# Nanobody replacements against a Yersiniaceae transcriptional regulator

The target was a transcriptional regulator from Yersiniaceae.

Target sequence: MNTGNTISNRAKSRRIELGLTQAEVAELAGITQQSYQQLEAGKTKKPRNLLEISSALKCTAQWLMYGKAKLSA

Starting nanobody, numbered sequentially along the chain: QVQLQESGGGLVQAGGSLRLSCAASGTTVSSNAVGWYRQAPGKERELVAGILRSGSTIYADSVKGRFTISRDNAKNTVYLQMNSLKPEDTAVYYCAVNIGNRGSSTDIVRYWGQGTQVTVSS

Co-folded model of the target and the binder:
Amino acid sequence: MNTGNTISNRAKSRRIELGLTQAEVAELAGITQQSYQQLEAGKTKKPRNLLEISSALKCTAQWLMYGKAKLSA
Amino acid sequence: QVQLQESGGGLVQAGGSLRLSCAASGTTVSSNAVGWYRQAPGKERELVAGILRSGSTIYADSVKGRFTISRDNAKNTVYLQMNSLKPEDTAVYYCAVNIGNRGSSTDIVRYWGQGTQVTVSS
């Protein structure tokens, strides 16, 4: 089943594109691996550390959250 | 108290090199992820390079091949060697460390240095 274009799918796709593990993204973002895993599992709709996560994934918070045109910092 | 002291910034001509230092106190650089970030006027702060506890390194695409992050555990210091500098590298550079309990804790706090200016003239 295709879950569409969600924050979970965007985060996972970007992480894989960058060649990073979930543990590495979490460490860069300054959150626990469990918290990051919940985001990719679709259990977190509005992550509290959006800016830190998007920075670790080298993308904008707007792109990560909403899937709009990619805005690089 | 955790403190980060950046140094090594300055004015340099395009094509030149600088080495930034981030000296840490109140924590150890080998036990925590450390990152270098930069912020140019009117832009968002961006991750430039990171070094993880394992020693694995991560780089922004714009600096890959030109910048090298490293750490010296004996001096409790993280470095950013910046080669082949371009005017677009002009920014205030900050180091940051993520400190907290490993494992199940959610208490991770990021500490920032004061920043050091890097200006690259053409």

All structures and binding outcomes here were predicted by computation, and none was measured.

## 1. G50D

G50D ranked lower than the starting design. Gly50 in CDR2 had grazed the target's Leu28, and with aspartate the binder could not be placed reliably. A carboxylate probably fitted poorly so close to that leucine.

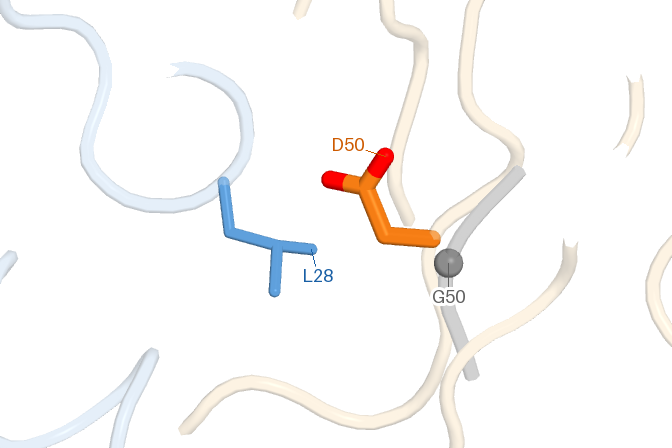
G50D beside target Leu28, with the old side chain gray, the new one orange and target residues blue. Dashes in these pictures mark polar contacts in a single prediction; the description keeps to bonds found in a majority of the models.

## 2. A33L + L52Y + G103V

This triple mutant was computed to be unfavorable. Ala33 in CDR1 had rested against the target's Glu27, and Leu52 in CDR2 against Glu24, Glu27 and Leu28; Gly103 in CDR3 had no consistent partner. No dependable complex emerged, perhaps through crowding, though no single replacement could be blamed.

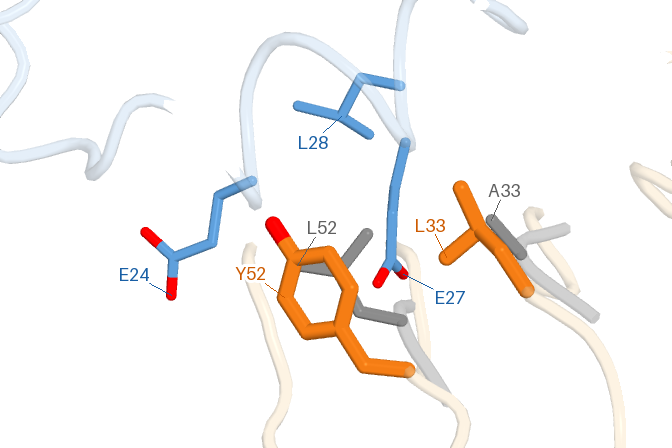
L52Y and A33L with target Glu24, Glu27 and Leu28.

## 3. R53V + I58V

The pair R53V + I58V ranked lower. In CDR2, Arg53 had held the target's Glu27 through packing, a backbone hydrogen bond and a salt bridge, while Ile58 lay against target Leu20 and Leu28. Valine could not supply that salt bridge, which may have helped leave the pose uncertain.

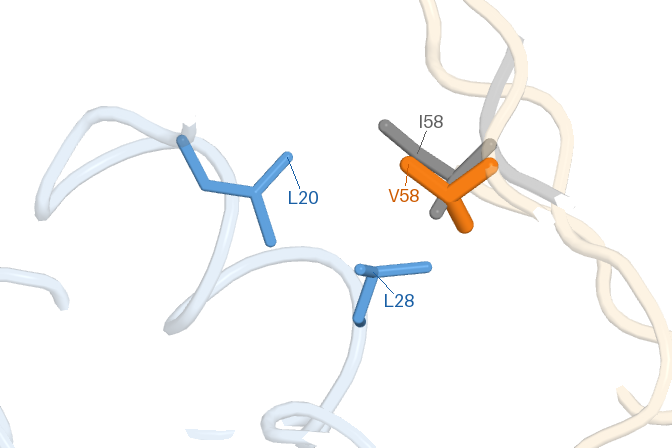
I58V with target Leu20 and Leu28.

## 4. I58L + R110N

Combining I58L with R110N was computed to be unfavorable. Leucine kept position 58 hydrophobic but changed its branching, and asparagine may have been too short to reproduce the hydrogen bond from CDR3's Arg110 to the target's Leu28 backbone. The binding mode was unresolved.

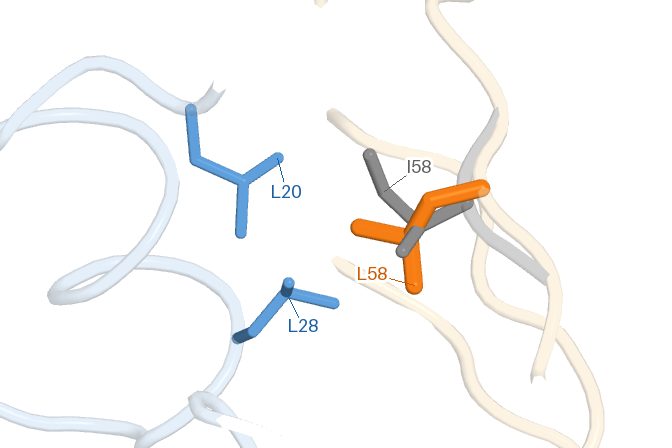
I58L, laid onto the earlier design's pose, with target Leu20 and Leu28.

## 5. A33Q + L52R + R53N

These replacements together ranked lower. All three original residues had touched the target's Glu27, and the mutant had no trustworthy pose. Moving the arginine from 53 to 52 preserved net charge but gave up a hydrophobic side chain beside target Leu28, plausibly a poor exchange.

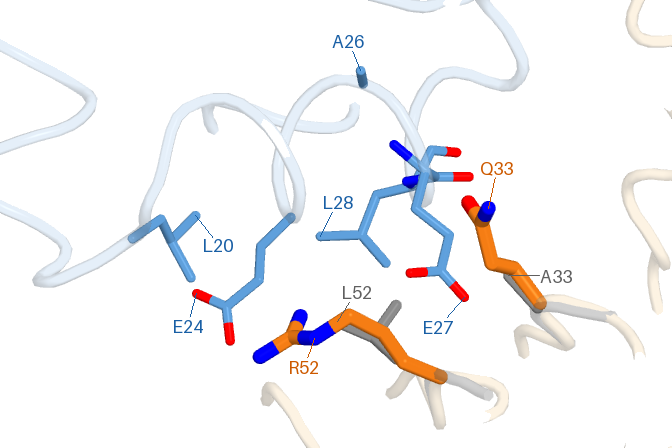
L52R and A33Q, laid onto the earlier design's pose, with target Glu24, Glu27 and Leu28.

## 6. Y59S + N98Y

Y59S + N98Y also ranked lower. The backbone of CDR2's Tyr59 had hydrogen-bonded to the target's Lys58, while Asn98 in CDR3 bonded to the backbone of Glu27 and Leu28 and touched Gly30. The mutant docked ambiguously, possibly because tyrosine could not copy the compact amide's geometry.

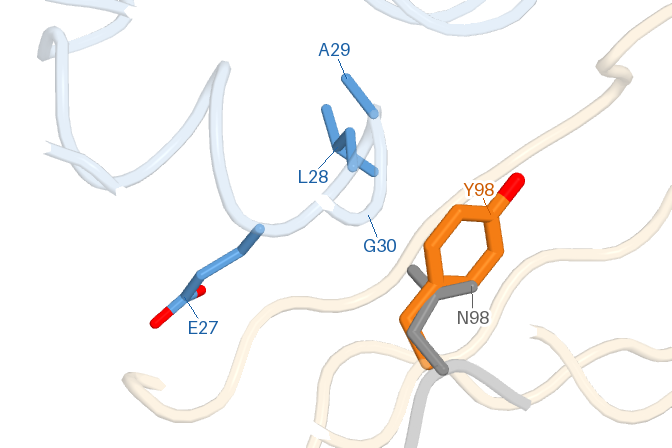
N98Y with target Glu27, Leu28, Ala29 and Gly30.

## 7. I58E

On its own, I58E was computed to be unfavorable. It put a charge where isoleucine had met the target's Leu20 and Leu28, and no convincing pose remained. The nearby target Lys58 apparently did not compensate.

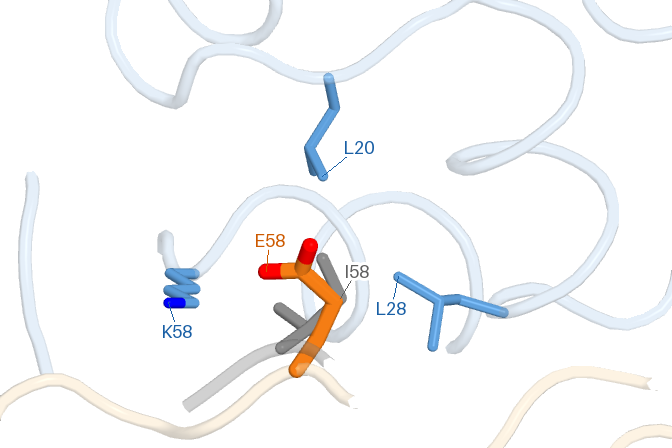
I58E with target Leu20, Leu28 and Lys58.

## 8. L52I + N98T + R110F

This mutant ranked lower than the running best, still the starting design. It reshaped the binder's contact with target Glu24, Glu27 and Leu28 and removed the Asn98 and Arg110 side chains, both bonded to target backbone. Losing those donors could explain its uncertain placement.

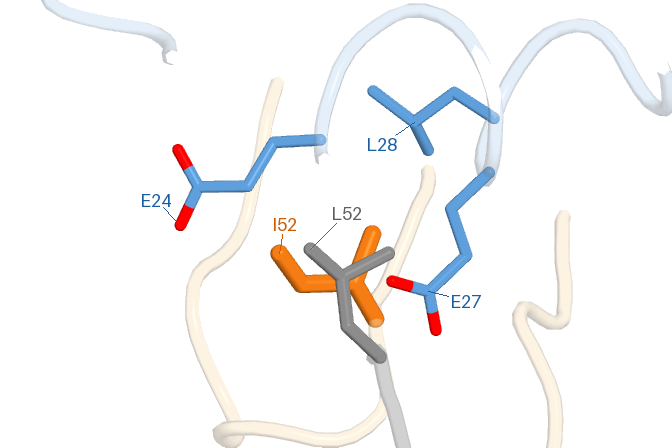
L52I with target Glu24, Glu27 and Leu28.

## 9. L52I + R53S + Y59I

Changing these three CDR2 residues was computed to be unfavorable. Serine could not replace Arg53's salt bridge to target Glu27, but the packing at 52 and the residue bonded to target Lys58 changed too. With no reliable complex, their effects were inseparable.

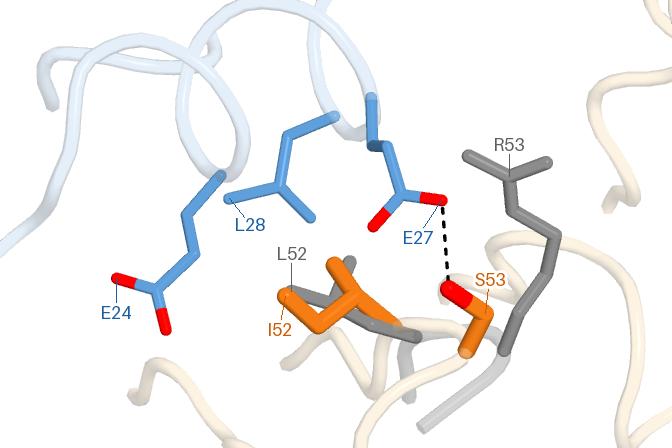
L52I and R53S with target Glu24, Glu27 and Leu28.

## 10. N98K + R110K

The double lysine mutant ranked lower. Lysine can donate hydrogen bonds, but it lacks the planar geometry with which Asn98 and Arg110 had met the target backbone around Leu28. The pose became doubtful, suggesting that donors alone were insufficient.

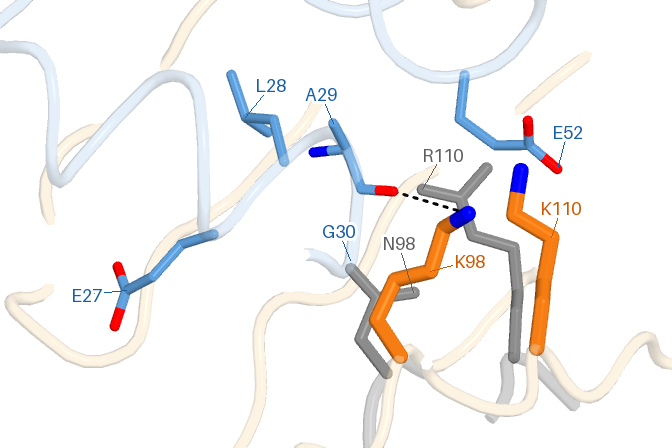
N98K and R110K with target Glu27, Leu28, Ala29 and Gly30.

## 11. I108D

I108D ranked higher and became the running best. Ile108 in CDR3 had lain across the target's Gly30, Ile31 and Thr32. Aspartate kept the Gly30 contact and added a main-chain hydrogen bond to it, while the binder's Asp107 now touched Ile31 and bonded to the Thr32 backbone. The gain seemed to come from reseating the loop, since Asp108 itself formed no salt bridge.

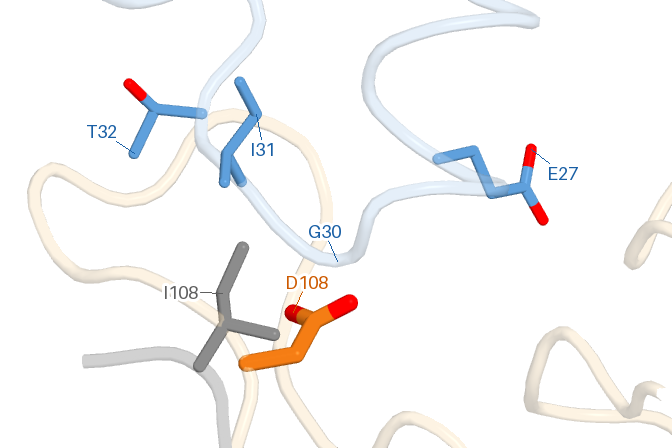
I108D with target Gly30, Ile31 and Thr32.

## 12. I58V + Y59D + S105L

Against the new running best, this mutant ranked far lower. It trimmed the binder's contact with target Leu20 and Leu28, put an acid at 59, and enlarged CDR3's Ser105, which had only brushed target Thr32. No credible pose survived, and the earlier contacts did not single out a cause.

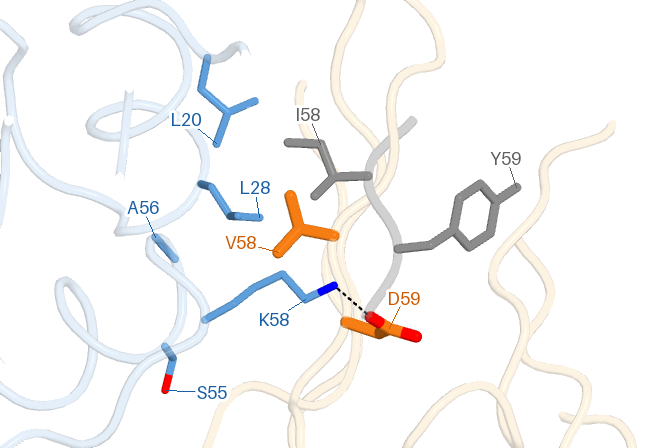
I58V and Y59D with target Leu20, Leu28 and Lys58.

## 13. R102Y

R102Y was computed to be strongly unfavorable. In the running best, CDR3's Arg102 leaned on the target's Glu27 and hydrogen-bonded to the Ile31 backbone. Tyrosine left the docking unresolved, so arginine's reach and charge probably mattered there.

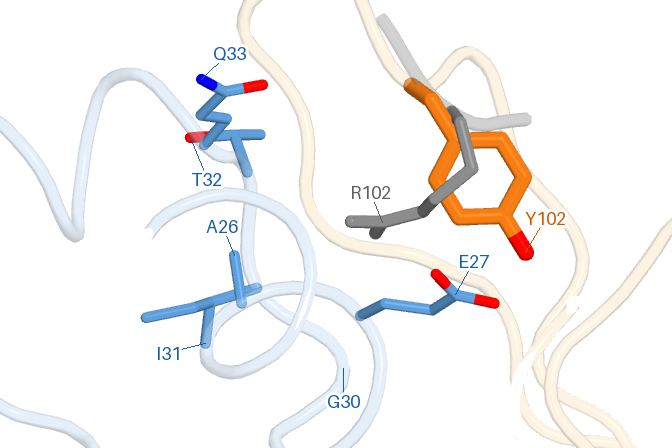
R102Y with target Glu27, Gly30 and Ile31.

## 14. G50K + Y59F + D108N

These three replacements ranked far lower, with no settled binding mode. Phenylalanine and asparagine could in principle have kept the backbone bonds to target Lys58 and Gly30. That made the long lysine beside target Leu28 a suspect, although it was never tested alone.

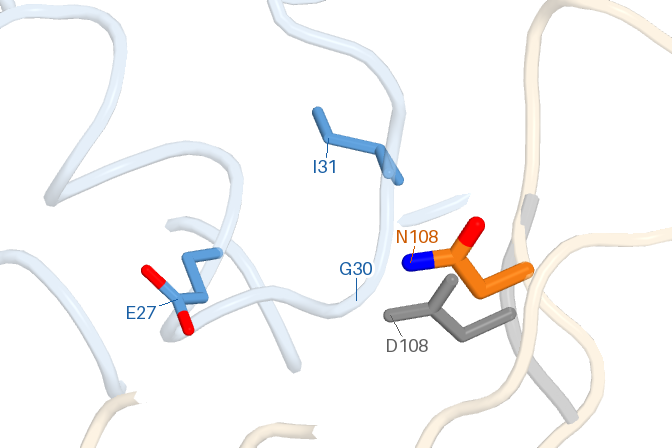
D108N with target Glu27, Gly30 and Ile31.

## 15. I58T + T106G

I58T + T106G was computed to be favorable and was carried forward. The binder's Thr58 gave up target Leu20 but kept Leu28, and it both touched and hydrogen-bonded to target Lys58. Gly106 in CDR3, like the threonine before it, only skimmed target Thr32.

Framework Leu47 shifted from target Leu28 to Ser55, and the bonds from Tyr59 to target Lys58 and from Asp107 to target Thr32 disappeared. A small, neutral hydroxyl may have suited the edge of the leucine patch, but added flexibility at 106 could also have contributed.

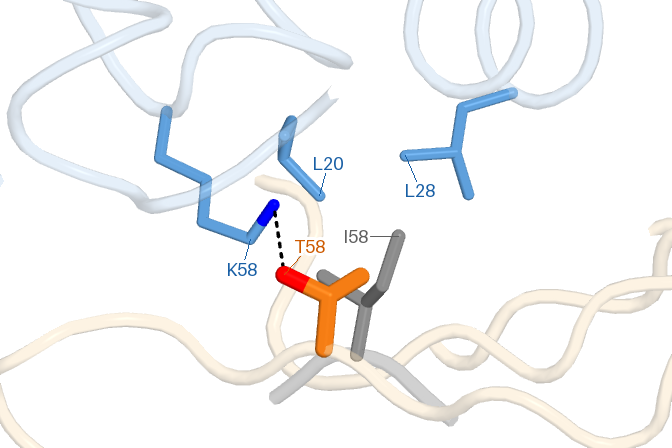
I58T with target Leu20, Leu28 and Lys58.

## 16. R53Y + D108L

Introducing R53Y + D108L was computed to be highly unfavorable. It removed the charge paired with target Glu27 and returned a hydrophobic side chain to the position beside target Gly30. Either could have accounted for the lack of a dependable pose.

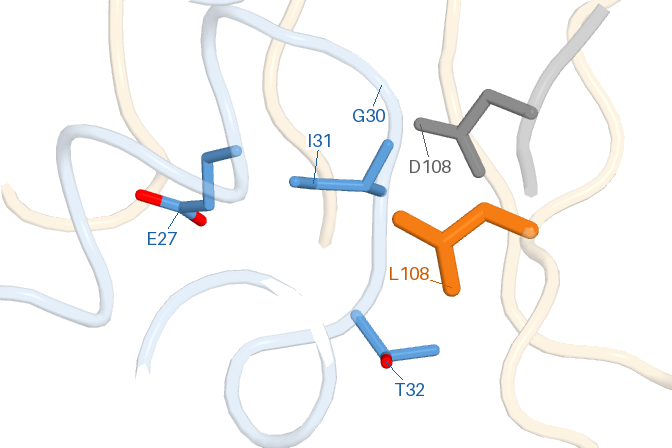
D108L with target Glu27, Gly30, Ile31 and Thr32.

## 17. L52F + S56K + G100R

This combination ranked higher and became the running best. Phe52 retained leucine's contacts with target Glu24, Glu27 and Leu28 and extended to Leu20. Ser56 in CDR2 had hardly reached target Glu24, whereas Lys56 lay against it, formed a salt bridge with it and hydrogen-bonded to the Gly19 backbone.

Position 100 in CDR3 remained without a lasting contact, and the binder's Leu47 regained target Leu28 as Thr58 lost it. Broader hydrophobic coverage and the new charge pair were plausible contributors, though neither was isolated.

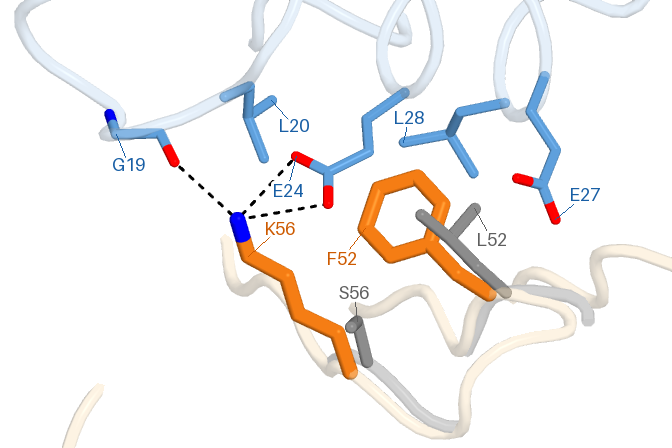
L52F and S56K with target Gly19, Leu20, Glu24, Glu27 and Leu28.

## 18. G50E

G50E ranked far lower. Unlike glycine, glutamate pressed against target Leu28 and formed a salt bridge with target Lys58. However, the binder's Thr58 stopped packing against that lysine, and Arg110 lost a hydrogen bond to the target's Ala29 backbone. As with aspartate and lysine here, a bulkier, charged residue seemed to disturb its surroundings.

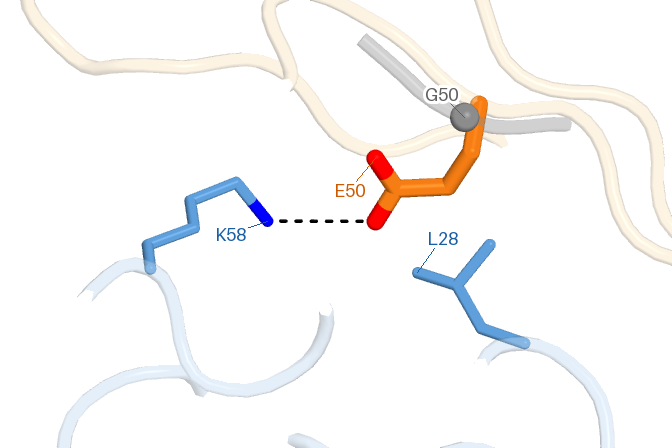
G50E with target Leu28 and Lys58.

## What the predictions favored

The best design overall was mutant 17, carrying L52F + S56K + I58T + G100R + T106G + I108D. It ranked far higher than the start, with a confidently predicted interface.

Final sequence: QVQLQESGGGLVQAGGSLRLSCAASGTTVSSNAVGWYRQAPGKERELVAGIFRSGKTTYADSVKGRFTISRDNAKNTVYLQMNSLKPEDTAVYYCAVNIRNRGSSGDDVRYWGQGTQVTVSS

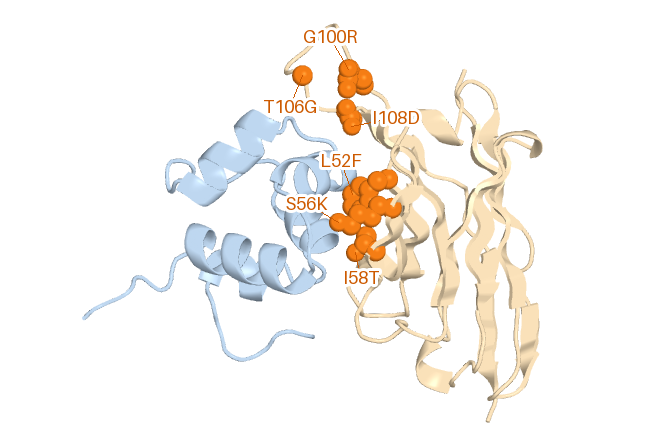
The final complex, with the target pale blue, the binder pale orange and side chains differing from the start as orange spheres.

The predictions favored hydrophobic cover for the target's leucine patch, with Phe52 over Leu20 and Leu28 and Leu47 alongside. Around it they favored complementary charges: the binder's Arg53 with Glu27, Lys56 with Glu24, Asp61 with Arg14 and Asp107 with Arg48. Small side chains served at 33, against target Glu27, and at 58, where threonine bonded to target Lys58.

The target backbone from Glu27 to Gly30 was met by hydrogen bonds from Asn98, Arg110 and the main chain of Asp108, and aspartate was preferred to isoleucine at 108. The clearest things to avoid were charged residues in place of Gly50, glutamate at 58 and tyrosine in place of Arg102. Every mutant that replaced Arg53, Asn98 or Arg110 also ranked lower, though always with other replacements present.